Student: The target is tRNA 2-thiouridine synthesizing protein E from Paucidesulfovibrio: MATVEFNGKSFEVDEDGFLQSFDGWNPDWVEYVKEQEGIAEITDDHQKVIEFLQDYYKKNGIAPMVRILSKVTGFKLKQIYELFPSGPGKGACKMAGLPKPTGCV

The starting minibinder is: DNYTYFEKLLDEMDEIIFNFFHKHNISREEATKKLLEVYKKIDDEDDKKEFIEIVYANIDQGYIDEEIFDEFLKKVLAL

Modelled complex:
């Protein structure tokens, strides 16, 4: 367990830099991840993805599979990588404050 | 219509990944085998490329691991 200090706030993170719990998320986390990813600004398209991911996670307890994200937001996979250079998981899900999915080896 | 058929194959892919990751009712080896079986049904070369990209993106989300993808890709390249 590690702690990130950003903009006067503390965030509990795992080994890969994901929030330990969604409960620790606030808008400053978006700014922190934006700077880590080298994203120039958070656009309405970024917000659309973040909001969908958070709503889906709140309802289902898991992140949506990438095709669900693409179908509902209307963004093709390439557009998701343009918005989030590290991709839908390490980029978008991380920025949305979703914890790293368990079940991977 | 090839586009409509390809979307049905992508639905099969999603079910394989869901069964592996969320239901834990198939093994890593079985998931790899089933993904290859779906891949073999794809006729269009651009659709084949897209299928591989979507499988890879599921690794990024943590739904499958690099071992599954590496074995899947290895078998694809051997075709």
């Amino acid at each position: 367990m590690a702690t990130v200090e950003f903009n006067g706030k503390s965030f509990e993170v795992d080994e890969d830099g994901f929030l330990q719990s969604f409960d620790g998320w606030n808008p400053d986390w978006v700014e922190y991840v934006k700077e880590q990813e080298g994203i120039a600004e958070i656009t309405d398209d970024h917000q659309k993805v973040i909001e969908f991911l958070q709503d889906y996670y709140k309802k289902n307890g898991i992140a949506p599979m990438v095709r669900i994200l693409s179908k509902v937001t209307g963004f093709k996979l390439k557009q998701i990588y343009e918005l989030f250079p590290s991709g839908p998981g390490k980029g978008a899900c991380k920025m949305a404050g979703l914890p790293k999915p368990t079940g991977c080896v | 219509d090839n586009y409509t058929y390809f979307e049905k194959l992508l639905d099969e892919m999603d079910e394989i990944i869901f069964n592996f990751f969320h239901k834990h009712n198939i093994s890593r080896e079985e998931a790899t085998k089933k993904l290859l079986e779906v891949y073999k049904k794809i006729d269009d070369e651009d659709d084949k490329k897209e299928f591989i990209e979507i499988v890879y993106a599921n690794i990024d989300q943590g739904y499958i691991d690099e071992e599954i993808f590496d074995e899947f890709l290895k078998k694809v390249l051997a075709l």

Tutor: All structures and binding effects here are model predictions, so experiments might show something different.

Student: The first trial is I54E, in the binder's third helix, where Ile54 rests against the target's Arg67. What happens?

Tutor: Predicted binding is about the same, so the starting design remains the running best. Glu54 still lies against Arg67, but forms no salt bridge despite its opposite charge.

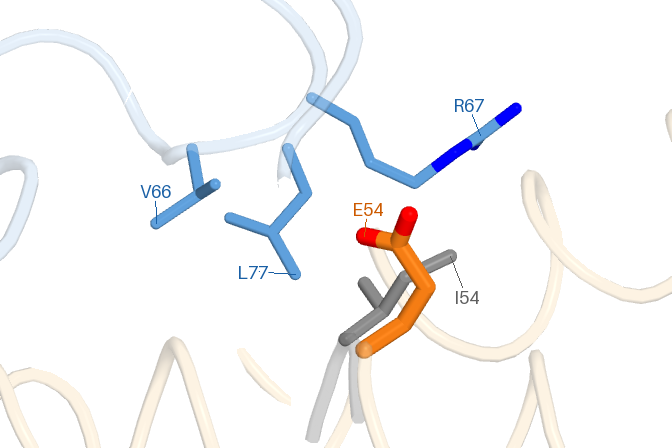
I54E beside the target's Val66, Arg67 and Leu77, with the old side chain gray, the new one orange and target residues blue. Here and below, any dashes link polar atoms that lie close in one sampled model; the text follows the consensus of the predictions, so the two can differ.

Student: What about A57S? In the same helix, Ala57 nestles against the target's Val66 and Leu77.

Tutor: That is computed to be unfavorable, and we keep alanine. The model cannot place this binder reliably, but a hydroxyl probably suits those greasy neighbors poorly.

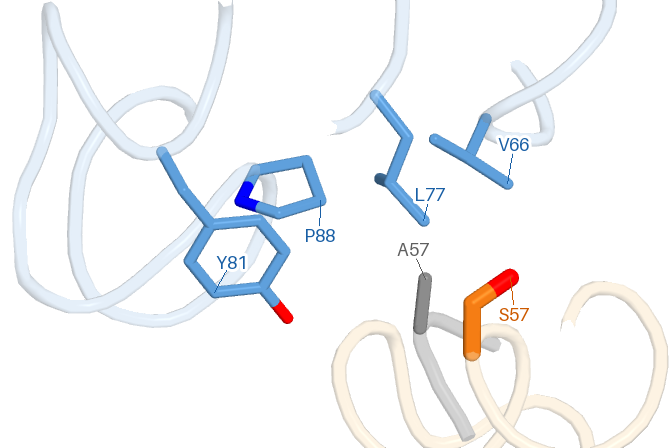
A57S with the target's Val66, Leu77, Tyr81 and Pro88.

Student: In the first helix, Met13 leans on the target's Arg67. How does M13Y fare?

Tutor: The binder is less likely to bind, by the model, so Met13 stays. Its placement is uncertain. A rigid ring may fit less easily than flexible methionine.

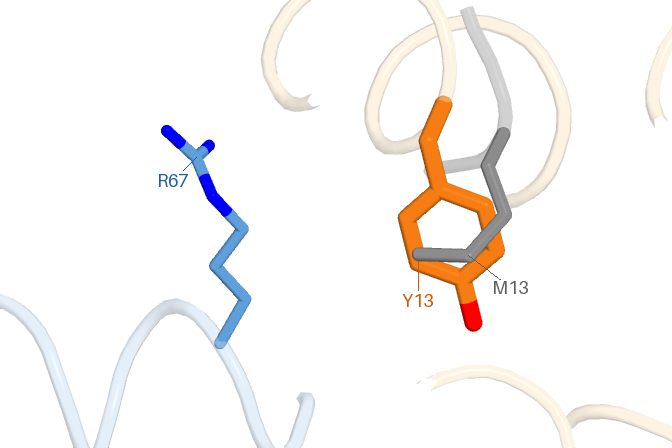
M13Y near the target's Arg67.

Student: And I59F, in the third helix? Ile59 has no lasting contact with the target.

Tutor: It is computed to be favorable and becomes the running best. Phe59 makes no lasting contact either, so contacts don't explain the gain. It might alter the binder's own packing.

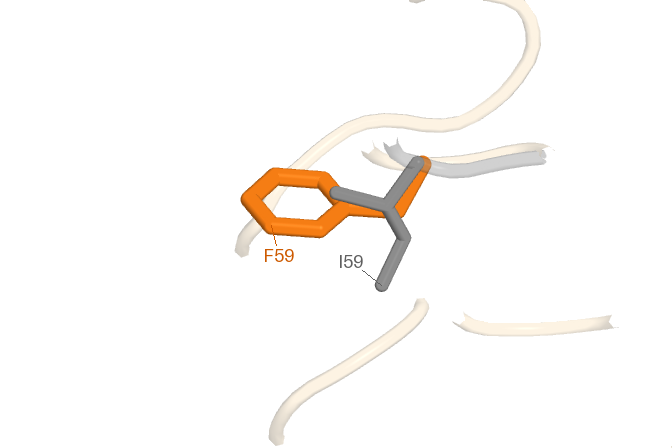
I59F, with no target residue close enough to draw.

Student: Next come L10M, F18M, D60R and Y63L together. On the target, Leu10 lies against Arg67 and hydrogen-bonds to it through the backbone, Phe18 touches Met65, and Asp60 bonds to Gly89's backbone. Tyr63, in a binder loop, bonds to the target's Ala63 backbone and covers Pro64 and Met65.

Tutor: The set is computed to be unfavorable and is dropped. No dependable structure emerges, and no single edit can be blamed, though Arg60 reverses a charge and Leu63 lacks tyrosine's hydroxyl.

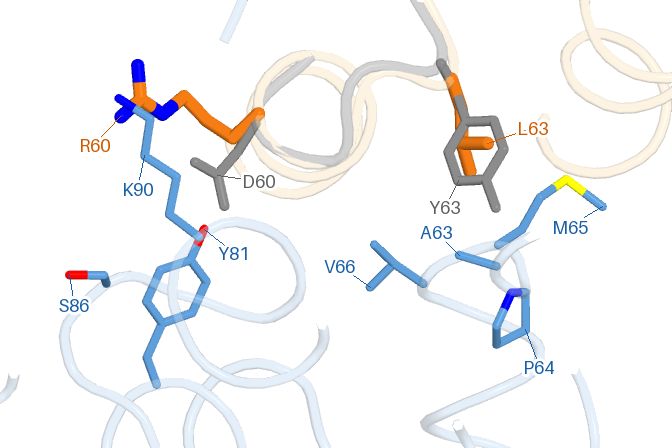
Y63L and D60R with target residues including Ala63, Pro64, Met65 and Lys90.

Student: What does Q61W do? Gln61, in the third helix, hydrogen-bonds to the backbone of the target's Pro64 and Val66, and touches Val66 and Pro88.

Tutor: Predicted binding hardly changes, so Gln61 stays. Trp61 keeps the Pro64 bond, loses the Val66 bond, and reaches further, to the target's Leu53, Leu69, Gly89 and Cys93. The binder's Asp60 gains a bond to Tyr81, while its Tyr63 slips off Pro64. The gains and losses may cancel.

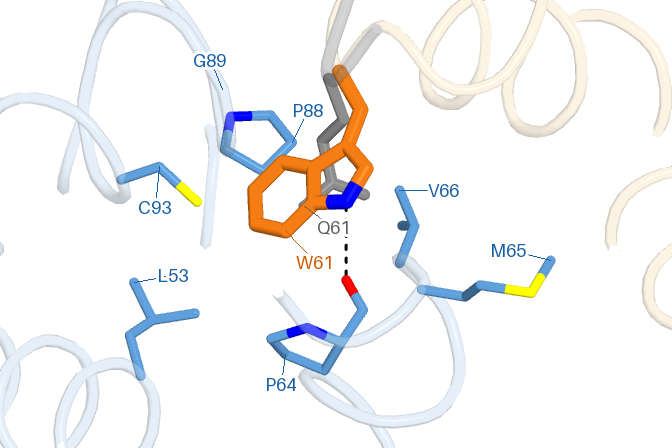
Q61W among target residues including Leu53, Pro64, Val66, Pro88 and Cys93.

Student: How about G62H? This loop glycine only grazes the target's Pro101, Thr102 and Gly103.

Tutor: The model finds it roughly neutral, and it isn't kept. His62 merely grazes the same residues. Nearby, the binder's Asn58 replaces Gln61 in bonding to the target's Val66 backbone, and Tyr63 loses its bond to Ala63. Contacts seem to shuffle without net benefit.

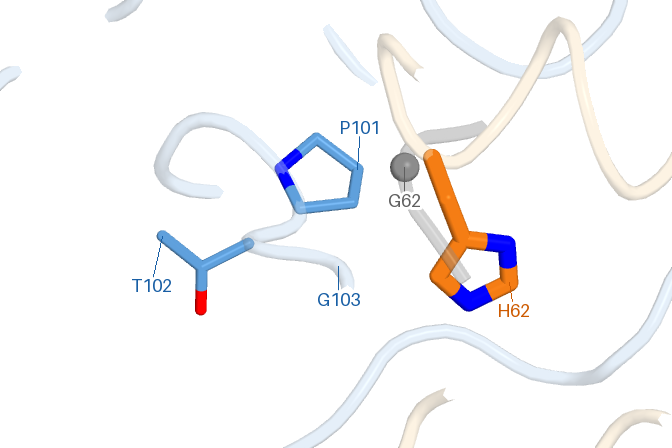
G62H beside the target's Pro101, Thr102 and Gly103.

Student: Asp14, in the first helix, forms a salt bridge with the target's Arg67 and presses against it and Met65. What of D14I?

Tutor: By the model, that design is less likely to bind, so Asp14 remains. The new arrangement is uncertain, but isoleucine cannot pair with arginine's charge, which is the likely cost.

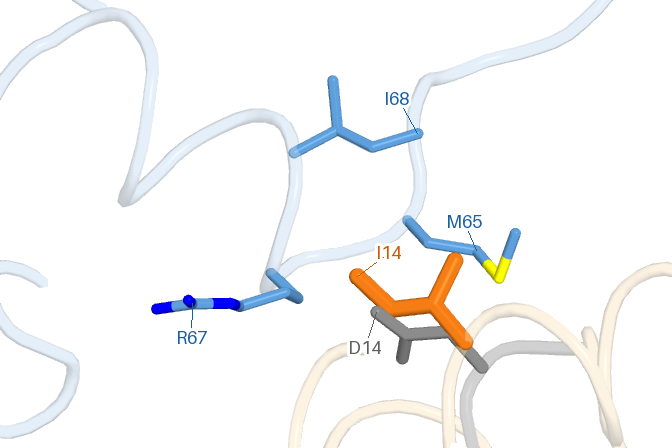
D14I with the target's Met65, Arg67 and Ile68.

Student: Now L10I, D11F, Y56M and Y63H. On the target, Leu10 holds Arg67, Asp11 forms salt bridges with Arg67 and Lys71, Tyr56 brushes Tyr81, and Tyr63 engages Ala63, Pro64 and Met65.

Tutor: Together they are computed to be strongly unfavorable, and none is kept. The model settles on no trustworthy placement. Losing Asp11's charge or Tyr63's reach could matter, but the effects cannot be separated.

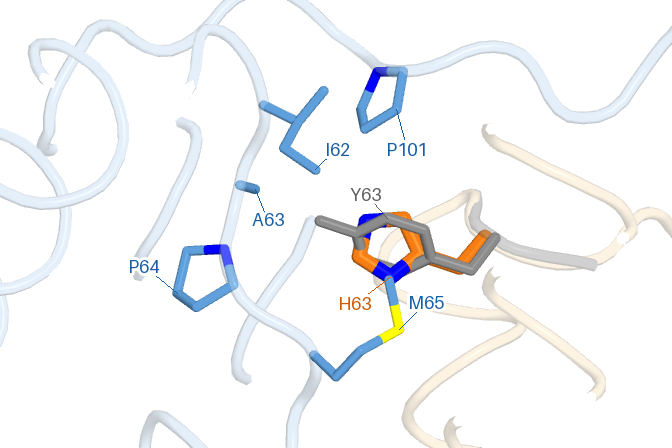
Y63H with the target's Ile62, Ala63, Pro64, Met65 and Pro101.

Student: And Q61L? Gln61 still bonds to the target's backbone at Pro64 and Val66, and touches Pro88.

Tutor: This binder is far more likely to bind, by the model, and becomes the running best. Leu61 gives up those bonds and sits against Met65, Val66 and Pro88. The binder's Asn58 now bonds to Val66's backbone, and its Tyr56 to the target's Lys90. This nonpolar patch seems to suit a medium-sized hydrophobic side chain, since bulkier tryptophan brings no gain despite touching more.

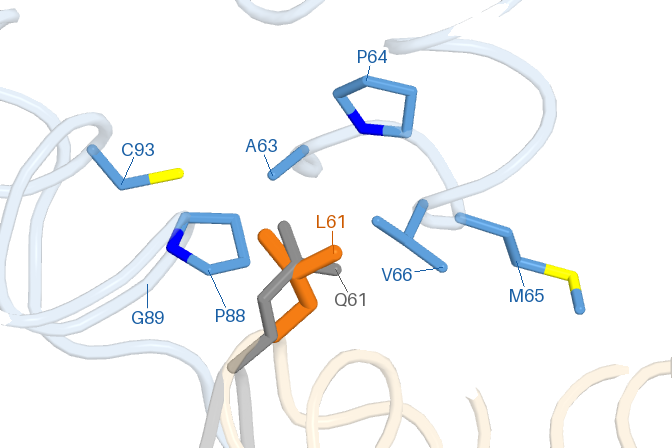
Q61L among target residues including Pro64, Met65, Val66 and Pro88.

Student: In the second helix, Arg28 just reaches the target's Cys104. Does R28S matter?

Tutor: The prediction is essentially unchanged, and Arg28 stays. Ser28 loses that faint contact, which apparently contributes little.

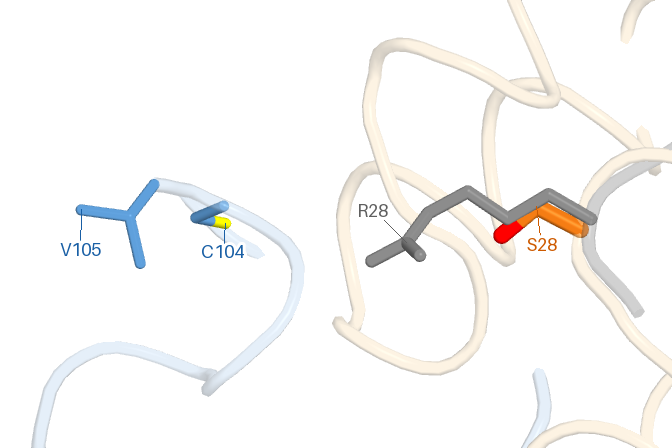
R28S near the target's Cys104 and Val105.

Student: What about Y63P? The binder's Tyr63 now lies along the target's Ile62, Ala63, Pro64 and Met65, bonding to Ala63's backbone.

Tutor: It is computed to be highly unfavorable, so tyrosine is retained. Pro63 touches only the target's Pro101, and the binder's Tyr56 loses its bond to Lys90. New contacts, including a salt bridge from the binder's Glu66 to Lys90, don't compensate. Proline probably fails to replace the ring and hydroxyl, and may distort the loop.

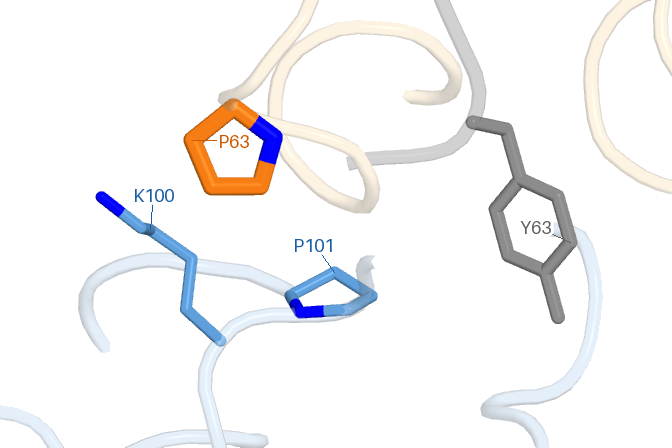
Y63P near the target's Lys100 and Pro101, with the old binder laid onto the new pose.

Student: Then I17M, F18D, F21K and H22I, along the first helix. Ile17 rests on the target's Met65, and Phe18 now has no persistent contact. Phe21 skims the target's Ile62 and Thr102, and His22 skims Ile62.

Tutor: The combination is computed to be favorable, and all of it enters the running best. Met17 stays on Met65, Lys21 settles against Ile62, and Asp18 and Ile22 make only glancing contact. The binder's Asn58 shifts its packing from Val66 to Met65. Long, flexible chains may fit this edge well, but no edit can be credited alone.

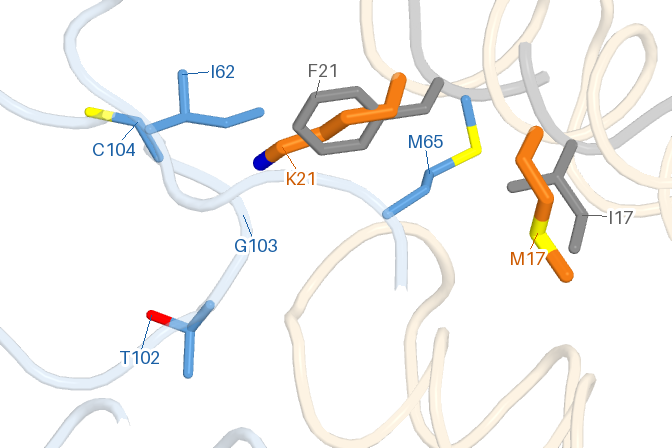
F21K and I17M with target residues including Ile62, Met65 and Thr102.

Student: What follows from D18F, E30Q, V38A and Y39F? Asp18 brushes the target's Met65, while the others, in the second helix, make no consistent target contact.

Tutor: The design is about as likely to bind, by the model, so the running best stands. Phe18 also just brushes Met65, and the rest stay clear. This hints that Asp18 is not essential to the previous gain, though the accompanying edits could mask an effect.

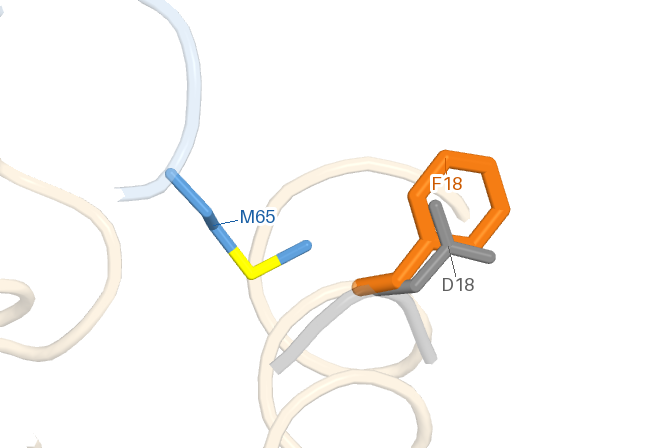
D18F beside the target's Met65.

Student: And M13P? Met13 now only lightly touches the target's Arg67.

Tutor: The model makes this binder much less likely to bind, and Met13 is kept. Pro13 has no stable target contact, and Arg67 loses its hydrogen bond with the binder's Leu10, its salt bridge with Asp14 and its packing with Ile54. Proline probably disrupts the helix. Given the tyrosine result too, this position may matter mainly for keeping its neighbors in place.

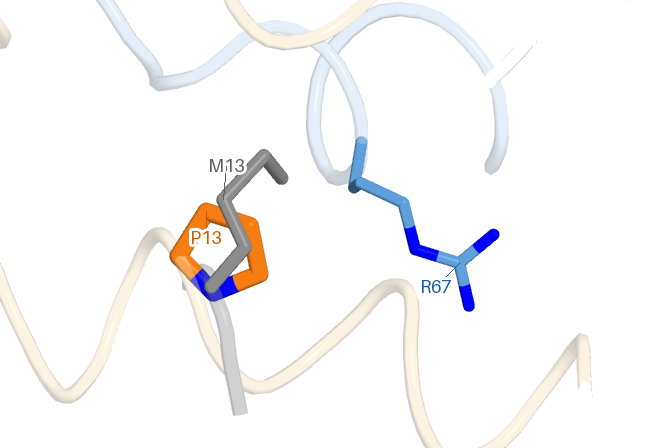
M13P near the target's Arg67.

Student: How does D60Y do? In the third helix, Asp60 now sits against the target's Gly89, bonds to the backbone of Gly89 and Lys90, and forms a salt bridge with Lys90.

Tutor: A large unfavorable change is computed, so Asp60 stays. Tyr60 hydrogen-bonds to Lys90 and touches it and Cys104, but the salt bridge and backbone bonds vanish, as does the binder's Tyr56 bond to Lys90. A small carboxylate can probably satisfy the backbone and the lysine at once, as a neutral ring cannot.

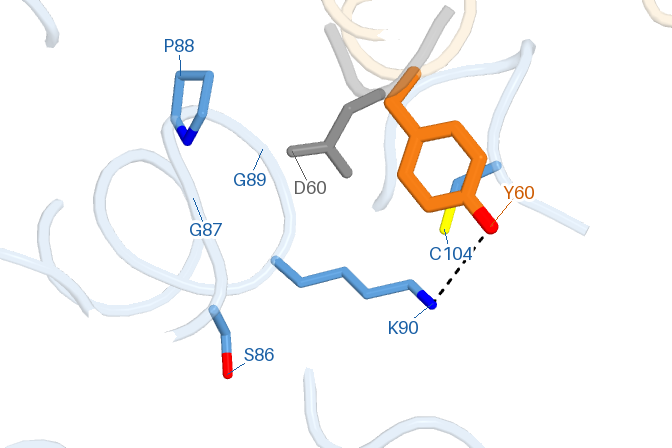
D60Y with target residues including Gly89, Lys90 and Cys104.

Student: Which design is best overall?

Tutor: The one carrying I59F, Q61L, I17M, F18D, F21K and H22I. It has a confidently predicted interface and, by the model, is far more likely to bind than the start: DNYTYFEKLLDEMDEIMDNFKIKHNISREEATKKLLEVYKKIDDEDDKKEFIEIVYANFDLGYIDEEIFDEFLKKVLAL

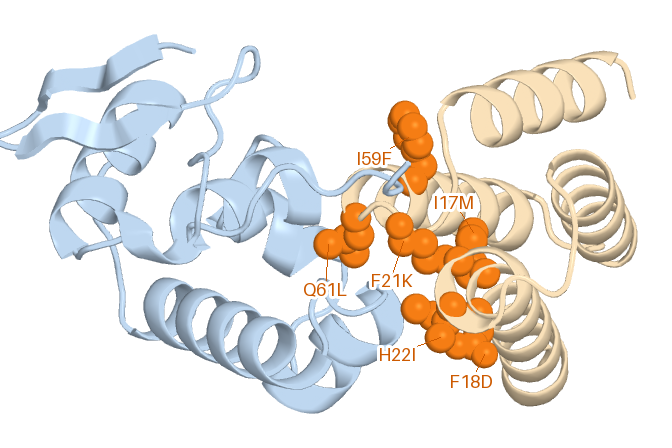
The whole final complex, with the target pale blue, the binder pale orange and side chains that differ from the start as orange spheres.

Student: So what does this target want from a binder?

Tutor: The predictions favor a nonpolar center flanked by acids. In the center, they favor leucine at binder position 61 against the target's Met65, Val66 and Pro88, and alanine at 57 against Val66 and Leu77. The binder's Asn58 and Tyr63 supply hydrogen bonds to the target's backbone, with the tyrosine also covering Ile62 through Met65.

On one flank, the target's Arg67 pairs with the binder's Asp11 and Asp14, supported by Leu10 and Ile54. On the other, its Lys90 pairs with Asp60 and Tyr56. The binder's Met17 and Lys21 line the edge, though their benefit is seen only within a group, and Phe59 helps without lasting contact.

The predictions argue against replacing Asp14 or Asp60 with bulky uncharged residues, against serine at 57 or tyrosine at 13, and especially against proline at 13 or 63.